# Computational notes on a minibinder for an AbiEi antitoxin domain

The target is the AbiEi antitoxin C-terminal domain-containing protein from Bacteria; AbiEi is the antitoxin half of a bacterial toxin–antitoxin system. The binder is a 65-residue minibinder.

Target sequence: MVRFLWCILKVSSPALTMLDLVKYESSVGYLERSAKVIYELAEVVEVDELEPLFPLFSTRALQRLEYILEKVVQESRLHPAVFSFLKDHTLKYIPLISNYDGIVIERDDKWKIDVNEEMQIEV

Starting binder: QKKRVEVYYAREIGPTLEEAIEKIKQAEELKKKLEEQGKKVRSVVFVDENGDKLILTIVLIVAKN

The two are predicted to dock like this:
Amino acid sequence: MVRFLWCILKVSSPALTMLDLVKYESSVGYLERSAKVIYELAEVVEVDELEPLFPLFSTRALQRLEYILEKVVQESRLHPAVFSFLKDHTLKYIPLISNYDGIVIERDDKWKIDVNEEMQIEV
Amino acid sequence: QKKRVEVYYAREIGPTLEEAIEKIKQAEELKKKLEEQGKKVRSVVFVDENGDKLILTIVLIVAKN
Repeated sequence: MVRFLWCILKVSSPALTMLDLVKYESSVGYLERSAKVIYELAEVVEVDELEPLFPLFSTRALQRLEYILEKVVQESRLHPAVFSFLKDHTLKYIPLISNYDGIVIERDDKWKIDVNEEMQIEV
Repeated sequence: QKKRVEVYYAREIGPTLEEAIEKIKQAEELKKKLEEQGKKVRSVVFVDENGDKLILTIVLIVAKN
């Protein structure tokens, strides 16, 4: 991925970056800041760039991405593709924010997400 | 809508604060180089914690206009 090692930054794409931002279990606040970047990147990502990447990521990452795209960013072009991919998978309930003792304020049965912090982005 | 956008991305788990600052400076230098080439660059930097470790995330979003 990196053609030269002159700095730590690697060449990526908008679609790959969007997925990398939700790839790991998150701490309090990290996912909300990542959602702001996801909001910006979603404007330039096409479904045909994103779909081929789905098999490279865990269902947990995709569950979080779908939730963020649909409920936080409120974008409409990309999240149906995530939904369509996940339909064939057995999903487990996961907390929206990992390693966080917050009270579950909502359980999203569609995506098997325990919402343990309300996320909002300023646009 | 296929816009010409490039992304430079780094995520490191466990740098010291001094190491994180140096890497942020390297990203700023890359941003300046890209701007000298006529590109528009948006820089986003997160420093966060997971357990005892810092997590550094750097995203440069580069438009070719």

Every structure here is modelled, and every effect on binding is a computed interface score, not an experimental result.

## The site and the starting contacts

The target offers a mixed surface. Its first stretch supplies nonpolar side chains, including Leu5, Trp6, Ile8 and Leu9, and leads into a short strand, Lys10 to Ser12. Nearby helices add Thr17, Asp20 and Leu21, then Tyr30, Arg33, Val37 and the acidic Glu40 and Glu43. Tyr24 and two serines, Ser26 and Ser27, sit in a loop between them.

The binder lays its strand 1 along the target's strand: binder Val7 pairs with Ser12 through the backbone, and binder Tyr9 does the same with Lys10. Strand 2 faces the helix from Tyr30 to Val44. Helix 1 and strand 3 complete the interface. The starting design is the first current lead.

## Strands 2 and 3 against the target's helix

The first variant combines V44N and D48S, both on strand 2. Val44 rests against the target's Val37, while Asp48 makes only slight contact with Ser27 and Tyr30. The pair is predicted to be helpful, and this variant becomes the current lead. Asn44 keeps its contact with Val37 and adds a hydrogen bond to Glu40; Ser48 now rests on Tyr30. Binder Arg42 moves its salt bridge from Glu40 to Glu43, and binder Tyr9 gains a hydrogen bond to Asp20. A polar amide probably suits the neighborhood of Glu40 better than valine, though the two changes are not separated.

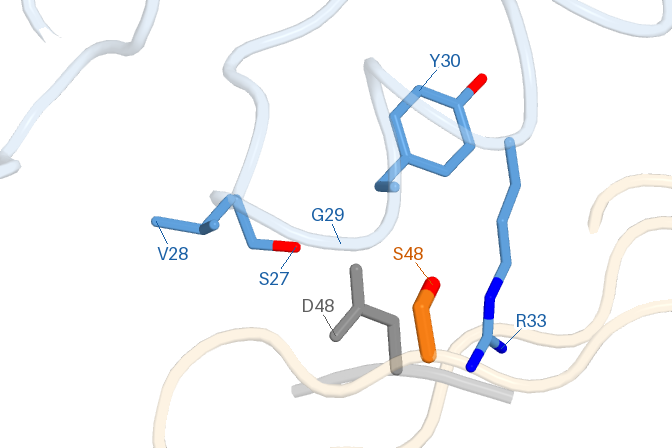
Close-up of D48S, with the old side chain in gray, the new one in orange and the target's Ser27, Val28, Gly29, Tyr30 and Arg33 in blue. Dashes in these pictures mark polar contacts in a single prediction; the text goes by what most predictions agree on, which may be fewer bonds.

The next variant makes one change, T57H, on strand 3. Thr57 lightly touches the target's Leu21 and Tyr30. The calculation strongly disfavors the histidine, and the current lead stays. His57 does settle against Tyr30, but binder Arg11 loses both its contact with and its hydrogen bond to that same tyrosine, and Tyr9 loses its bond to Asp20. The larger ring may be crowding Arg11 out.

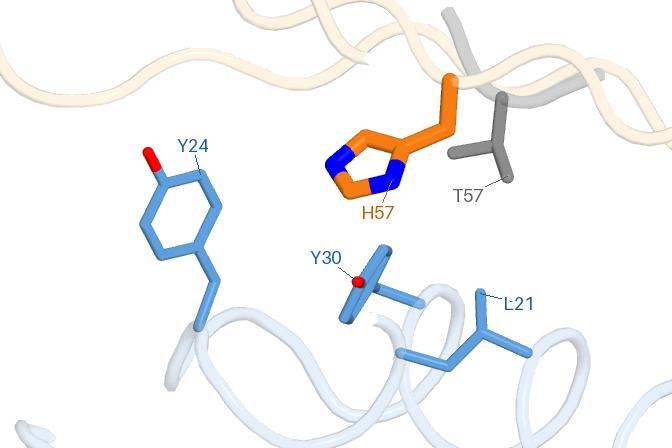
Close-up of T57H, with the target's Leu21, Tyr24 and Tyr30.

F46M and I61R are tried together. Phe46, on strand 2, lies on the target's Tyr30 and Arg33; Ile61, on strand 3, lies on Leu41. The combination is predicted to be very harmful, so the lead is unchanged. The model offers no dependable placement, and hence no new contacts to read. Putting a charged arginine where isoleucine met a leucine is a plausible burden, but the share owed to Met46 is unknown.

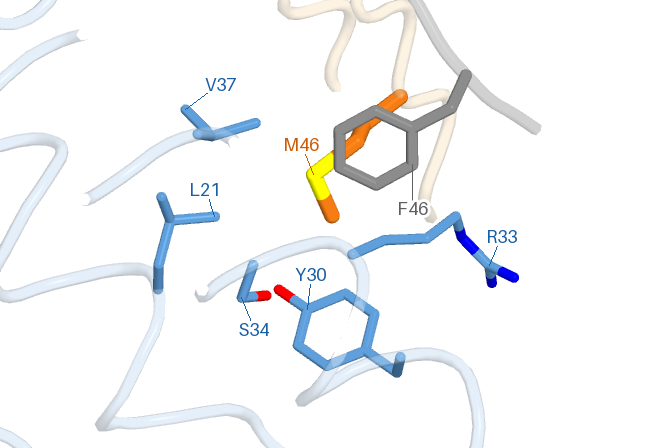
Close-up of F46M, with the target's Leu21, Tyr30, Arg33, Ser34 and Val37.

## Charge, backbone pairing and aromatic contacts

Here E18D, on helix 1, joins R42Q, on strand 2. Glu18 has no lasting contact with the target, whereas Arg42 holds a salt bridge with Glu43. The variant is predicted to be harmful, though not drastically, and does not replace the lead. Gln42 forms a hydrogen bond to Glu40, Asp18 still touches nothing steadily, and Tyr9 loses its bond to Asp20. Neutral glutamine cannot form a salt bridge with the acidic helix, which may explain part of the loss.

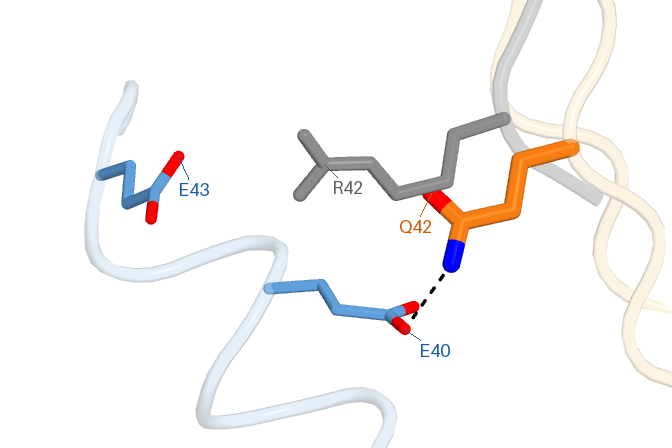
Close-up of R42Q, with the target's Glu40 and Glu43.

V7A is paired with R42A. Val7, at the heart of strand 1, pairs with Ser12 through the backbone and covers Ser12, Ser13, Pro14 and Thr17; Arg42 again starts from its salt bridge with Glu43. Together the two alanines are heavily disfavored by the calculation, and the lead stands. No trustworthy pose emerges. Alanine offers less nonpolar surface at 7 and no charge at 42, so either change could contribute.

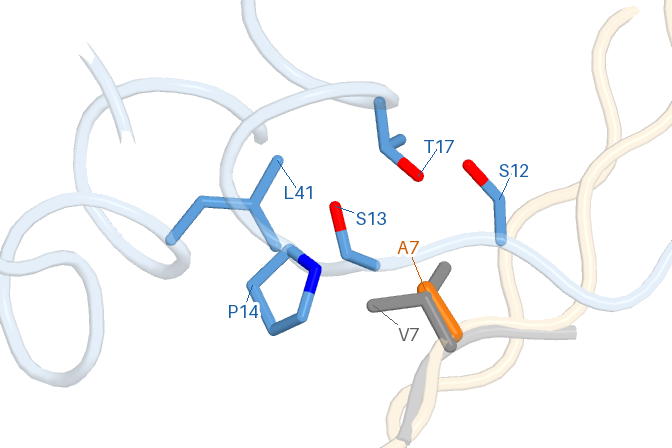
Close-up of V7A, with the target's Ser12, Ser13, Pro14, Thr17 and Leu41.

Y8K and F46P follow as a pair. Tyr8, on strand 1, touches the target's Leu9 and Val11; Phe46 has its contacts with Tyr30 and Arg33. The calculation finds the pair essentially harmless, with no real change in predicted binding, and the lead is not replaced. Lys8 retains Leu9 but not Val11, and Pro46 still reaches Tyr30 and Arg33. Elsewhere, binder Lys23 gains a hydrogen bond to the backbone of Arg3, while Tyr9 loses its bond to Asp20 and Arg11 its packing on Tyr30. Gains and losses may offset each other, but the contacts do not prove it.

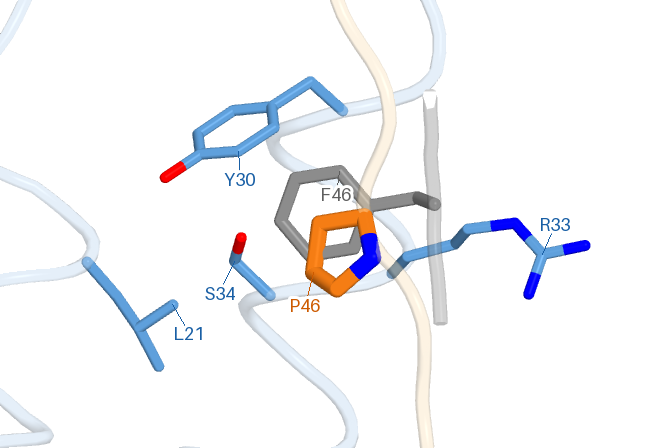
Close-up of F46P, with the old binder laid onto the new pose and the target's Leu21, Tyr30, Arg33 and Ser34.

## Around the target's Tyr24 and Tyr30

This variant carries E22D, on helix 1, and T57E, on strand 3. Glu22 has no steady partner, and Thr57 only grazes Leu21 and Tyr30. The calculation places it far below the current lead, which stays. Glu57 packs against Tyr30 and hydrogen-bonds to it, yet Arg11 loses its own hydrogen bond to that residue, and Tyr9 loses contact with Thr17 and its bond to Asp20. Glu57 may be competing with Arg11 for Tyr30, though E22D is not ruled out as a contributor.

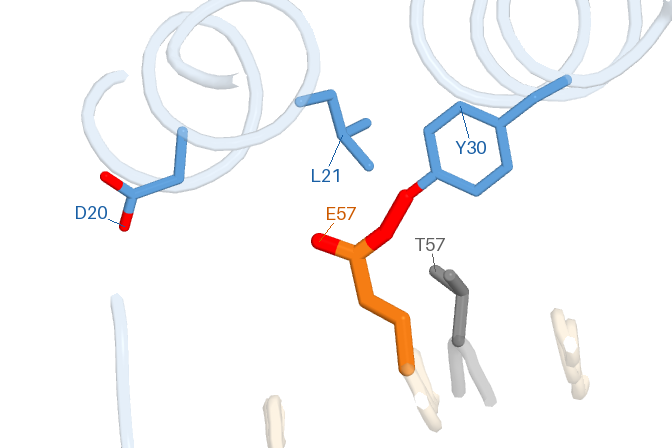
Close-up of T57E, with the target's Asp20, Leu21 and Tyr30.

N50D is a single change near the end of strand 2, where Asn50 makes no steady contact. It is predicted to be helpful, and the variant becomes the current lead. Asp50 forms hydrogen bonds to Tyr24 and Ser26 and also packs against Ser27. A negatively charged side chain probably suits this cluster of hydroxyl groups. On helix 1, contact with Trp6 passes from Gln26 to Leu30.

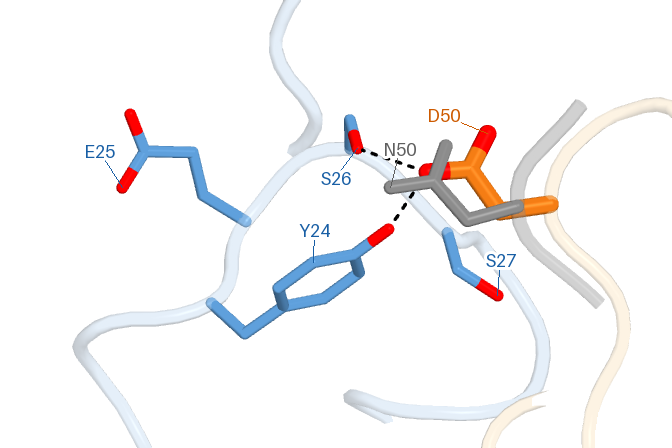
Close-up of N50D, with the target's Tyr24, Glu25, Ser26 and Ser27.

R11Y changes a strand 1 residue with many roles. Arg11 forms a salt bridge with Asp20, hydrogen-bonds to that residue's backbone and to Tyr30, and packs on Tyr24 and Tyr30. Replacing it is predicted to be severely harmful, leaving the lead in place. Tyr11 still lies against both target tyrosines, but the salt bridge and hydrogen bonds are gone, as are Tyr9's bond to Asp20 and Arg42's salt bridge with Glu43. The likely cost is the positive charge, which tyrosine cannot replace.

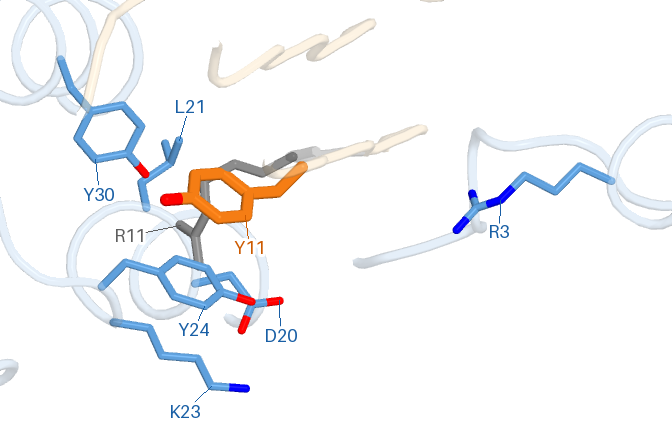
Close-up of R11Y, with the target's Arg3, Asp20, Leu21, Lys23, Tyr24 and Tyr30.

## Strand 1 and helix 1

V7A returns, now with E12I, also on strand 1. Val7 has the same backbone pairing and packing as before, and Glu12 has no steady contact. The pair is strongly disfavored by the calculation, and the lead holds. Again the predicted placement is too uncertain to interpret. Lost nonpolar surface at 7 is a reasonable suspect, but E12I cannot be excluded.

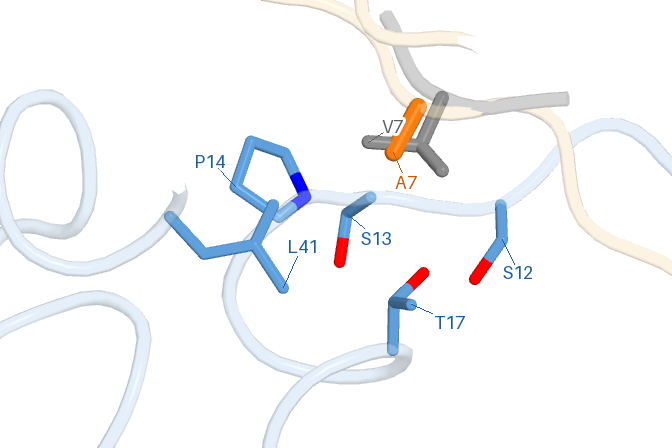
Close-up of V7A, with the variant laid onto the earlier design's pose and the target's Ser12, Ser13, Pro14, Thr17 and Leu41.

E12L and L30D come next. Glu12 still has no lasting partner, while Leu30, on helix 1, rests on the target's Trp6. The result is a large predicted loss, and the lead remains. Leu12 finds no steady contact, and Asp30 merely brushes Cys7 and Leu9. Exchanging a nonpolar side chain for a charged one beside Trp6 probably hurts, although Leu12's share is not isolated.

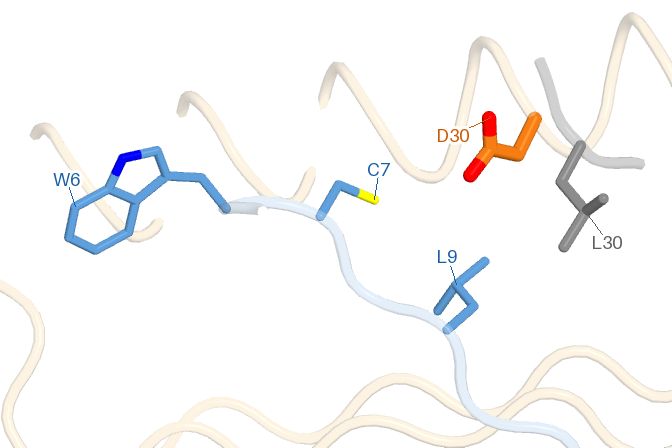
Close-up of L30D, with the target's Trp6, Cys7 and Leu9.

V7H is combined with K33I. Val7 keeps its central role against Ser12 to Thr17, and Lys33, on helix 1, packs on Trp6. The calculation judges this variant much worse than the lead, which carries on unchanged. There is no reliable pose to explain why. Histidine is bulkier and more polar than valine, which may not suit this spot, but K33I could also matter.

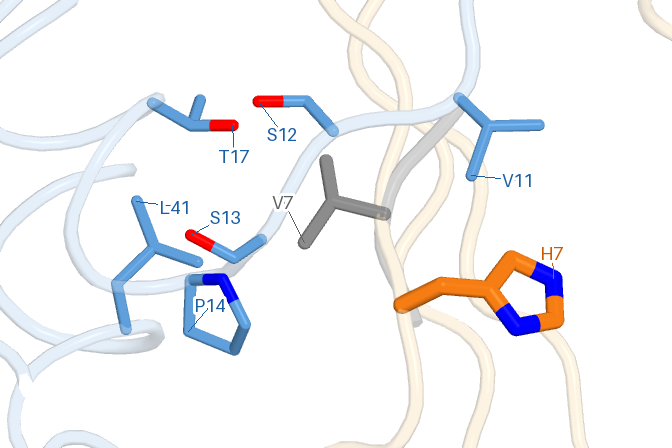
Close-up of V7H, with the variant laid onto the earlier design's pose and the target's Val11, Ser12, Ser13, Pro14, Thr17 and Leu41.

## Larger and smaller side chains across the interface

V5W and F46W introduce two tryptophans. Val5, on strand 1, packs on the target's Pro14 and Val44; Phe46 sits on Tyr30 and Arg33. Together they are predicted to be helpful, giving a new current lead. Trp5 keeps both of its partners, and Trp46 extends its contacts to Ser34 and Val37. Binder Lys23 and Gln26 gain contacts near Arg3 and Leu5, while Leu30 loses Trp6 and Ile58 loses Leu9. The larger aromatic surface is the likely benefit, but credit cannot yet be divided.

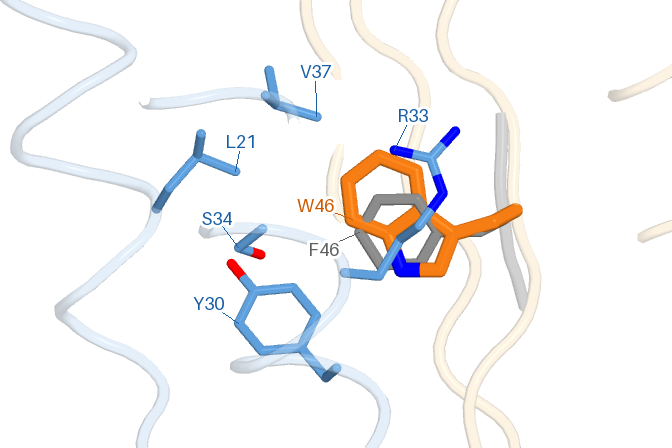
Close-up of F46W, with the target's Leu21, Tyr30, Arg33, Ser34 and Val37.

A27F acts alone on helix 1, where Ala27 scarcely meets the target's Leu5. It is predicted to be very harmful, and the lead is retained. Phe27 does pack on Leu5, but Trp5 loses Pro14, Tyr9 loses Leu21, and Arg11 loses its hydrogen bond to the backbone of Asp20. The added bulk may disturb better contacts elsewhere.

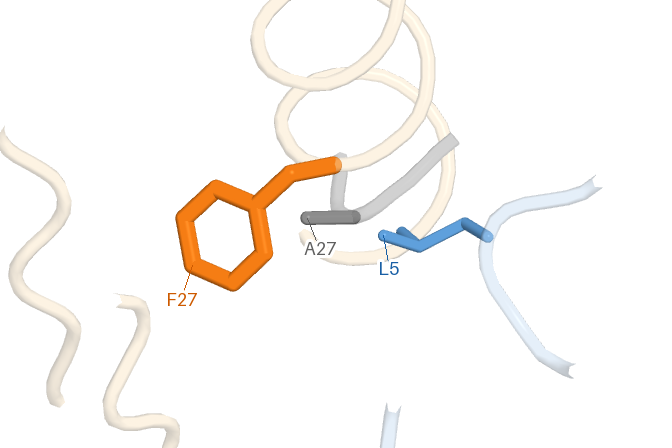
Close-up of A27F, with the target's Leu5.

W46F restores phenylalanine at 46 while keeping Trp5. Trp46 covers Tyr30, Arg33, Ser34 and Val37. The calculation disfavors the change by a wide margin, so the lead keeps Trp46. Phe46 touches those same four residues plus Leu21, but the whole pose shifts: Trp5 leaves Pro14 and Val44, and Val7 loses its backbone pairing with Ser12. Binder Arg4 gains a salt bridge with Glu43, evidently without compensating. The smaller ring may anchor this arrangement less well.

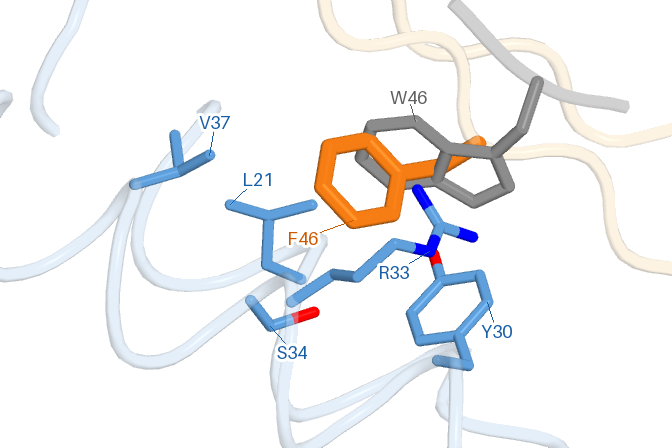
Close-up of W46F, with the old binder laid onto the new pose and the target's Leu21, Tyr30, Arg33, Ser34 and Val37.

A10K replaces a small strand 1 residue that packs on Ile8 and Leu9. The lysine is predicted to be strongly harmful, and the lead does not change. No firm pose is available. A long, charged side chain is probably a poor match for these nonpolar neighbors.

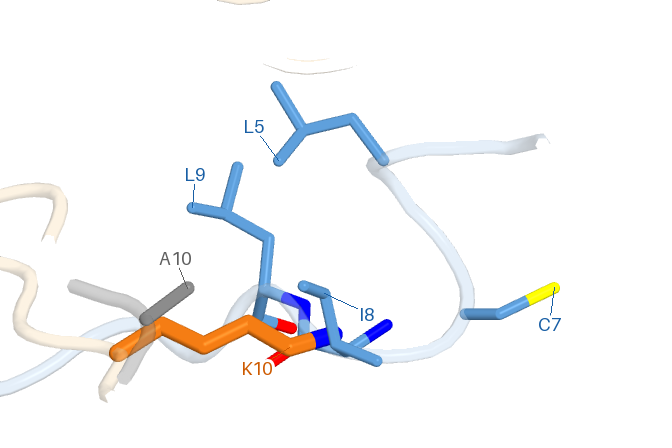
Close-up of A10K, with the variant laid onto the earlier design's pose and the target's Leu5, Cys7, Ile8 and Leu9.

## The best design and what the site favors

The best design overall is the lead that introduced the two tryptophans. It carries V5W, V44N, F46W, D48S and N50D, and its predicted binding is far better than the starting design's.

Final binder: QKKRWEVYYAREIGPTLEEAIEKIKQAEELKKKLEEQGKKVRSNVWVSEDGDKLILTIVLIVAKN

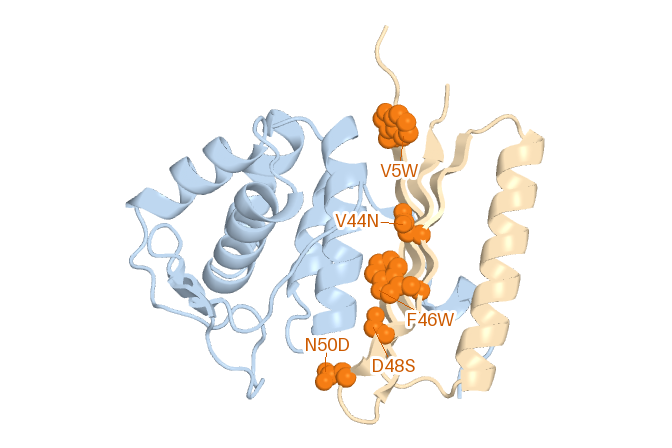
The whole final complex, with the target in pale blue, the binder in pale orange and the side chains that differ from the start as orange spheres.

The predictions favor a strand 1 that pairs with the target's strand and keeps each side chain matched to its neighbors. Position 10 should stay small and nonpolar beside Ile8 and Leu9. Position 11 needs arginine to reach Asp20 and Tyr30; aromatic packing alone does not suffice. Valine looks best at 7, although alanine and histidine were tested only alongside other changes. Position 8 may be more forgiving, since lysine was tolerated in combination.

On strand 2, tryptophan at 46 has the clearest support, at least with Trp5 present; the value of Trp5 itself is not isolated. Aspartate at 50 suits Tyr24 and the serines. Asn44 and Ser48 are favored as a pair, and a positive charge at 42 appears useful near Glu40 and Glu43.

It seems wise to avoid bulk at 27 and to keep 57 small, because new contacts there came with losses elsewhere. A nonpolar residue at 30, and another at 61 facing Leu41, are sensible but less certain choices. The broader lesson is that a new contact helps only if the established ones survive it.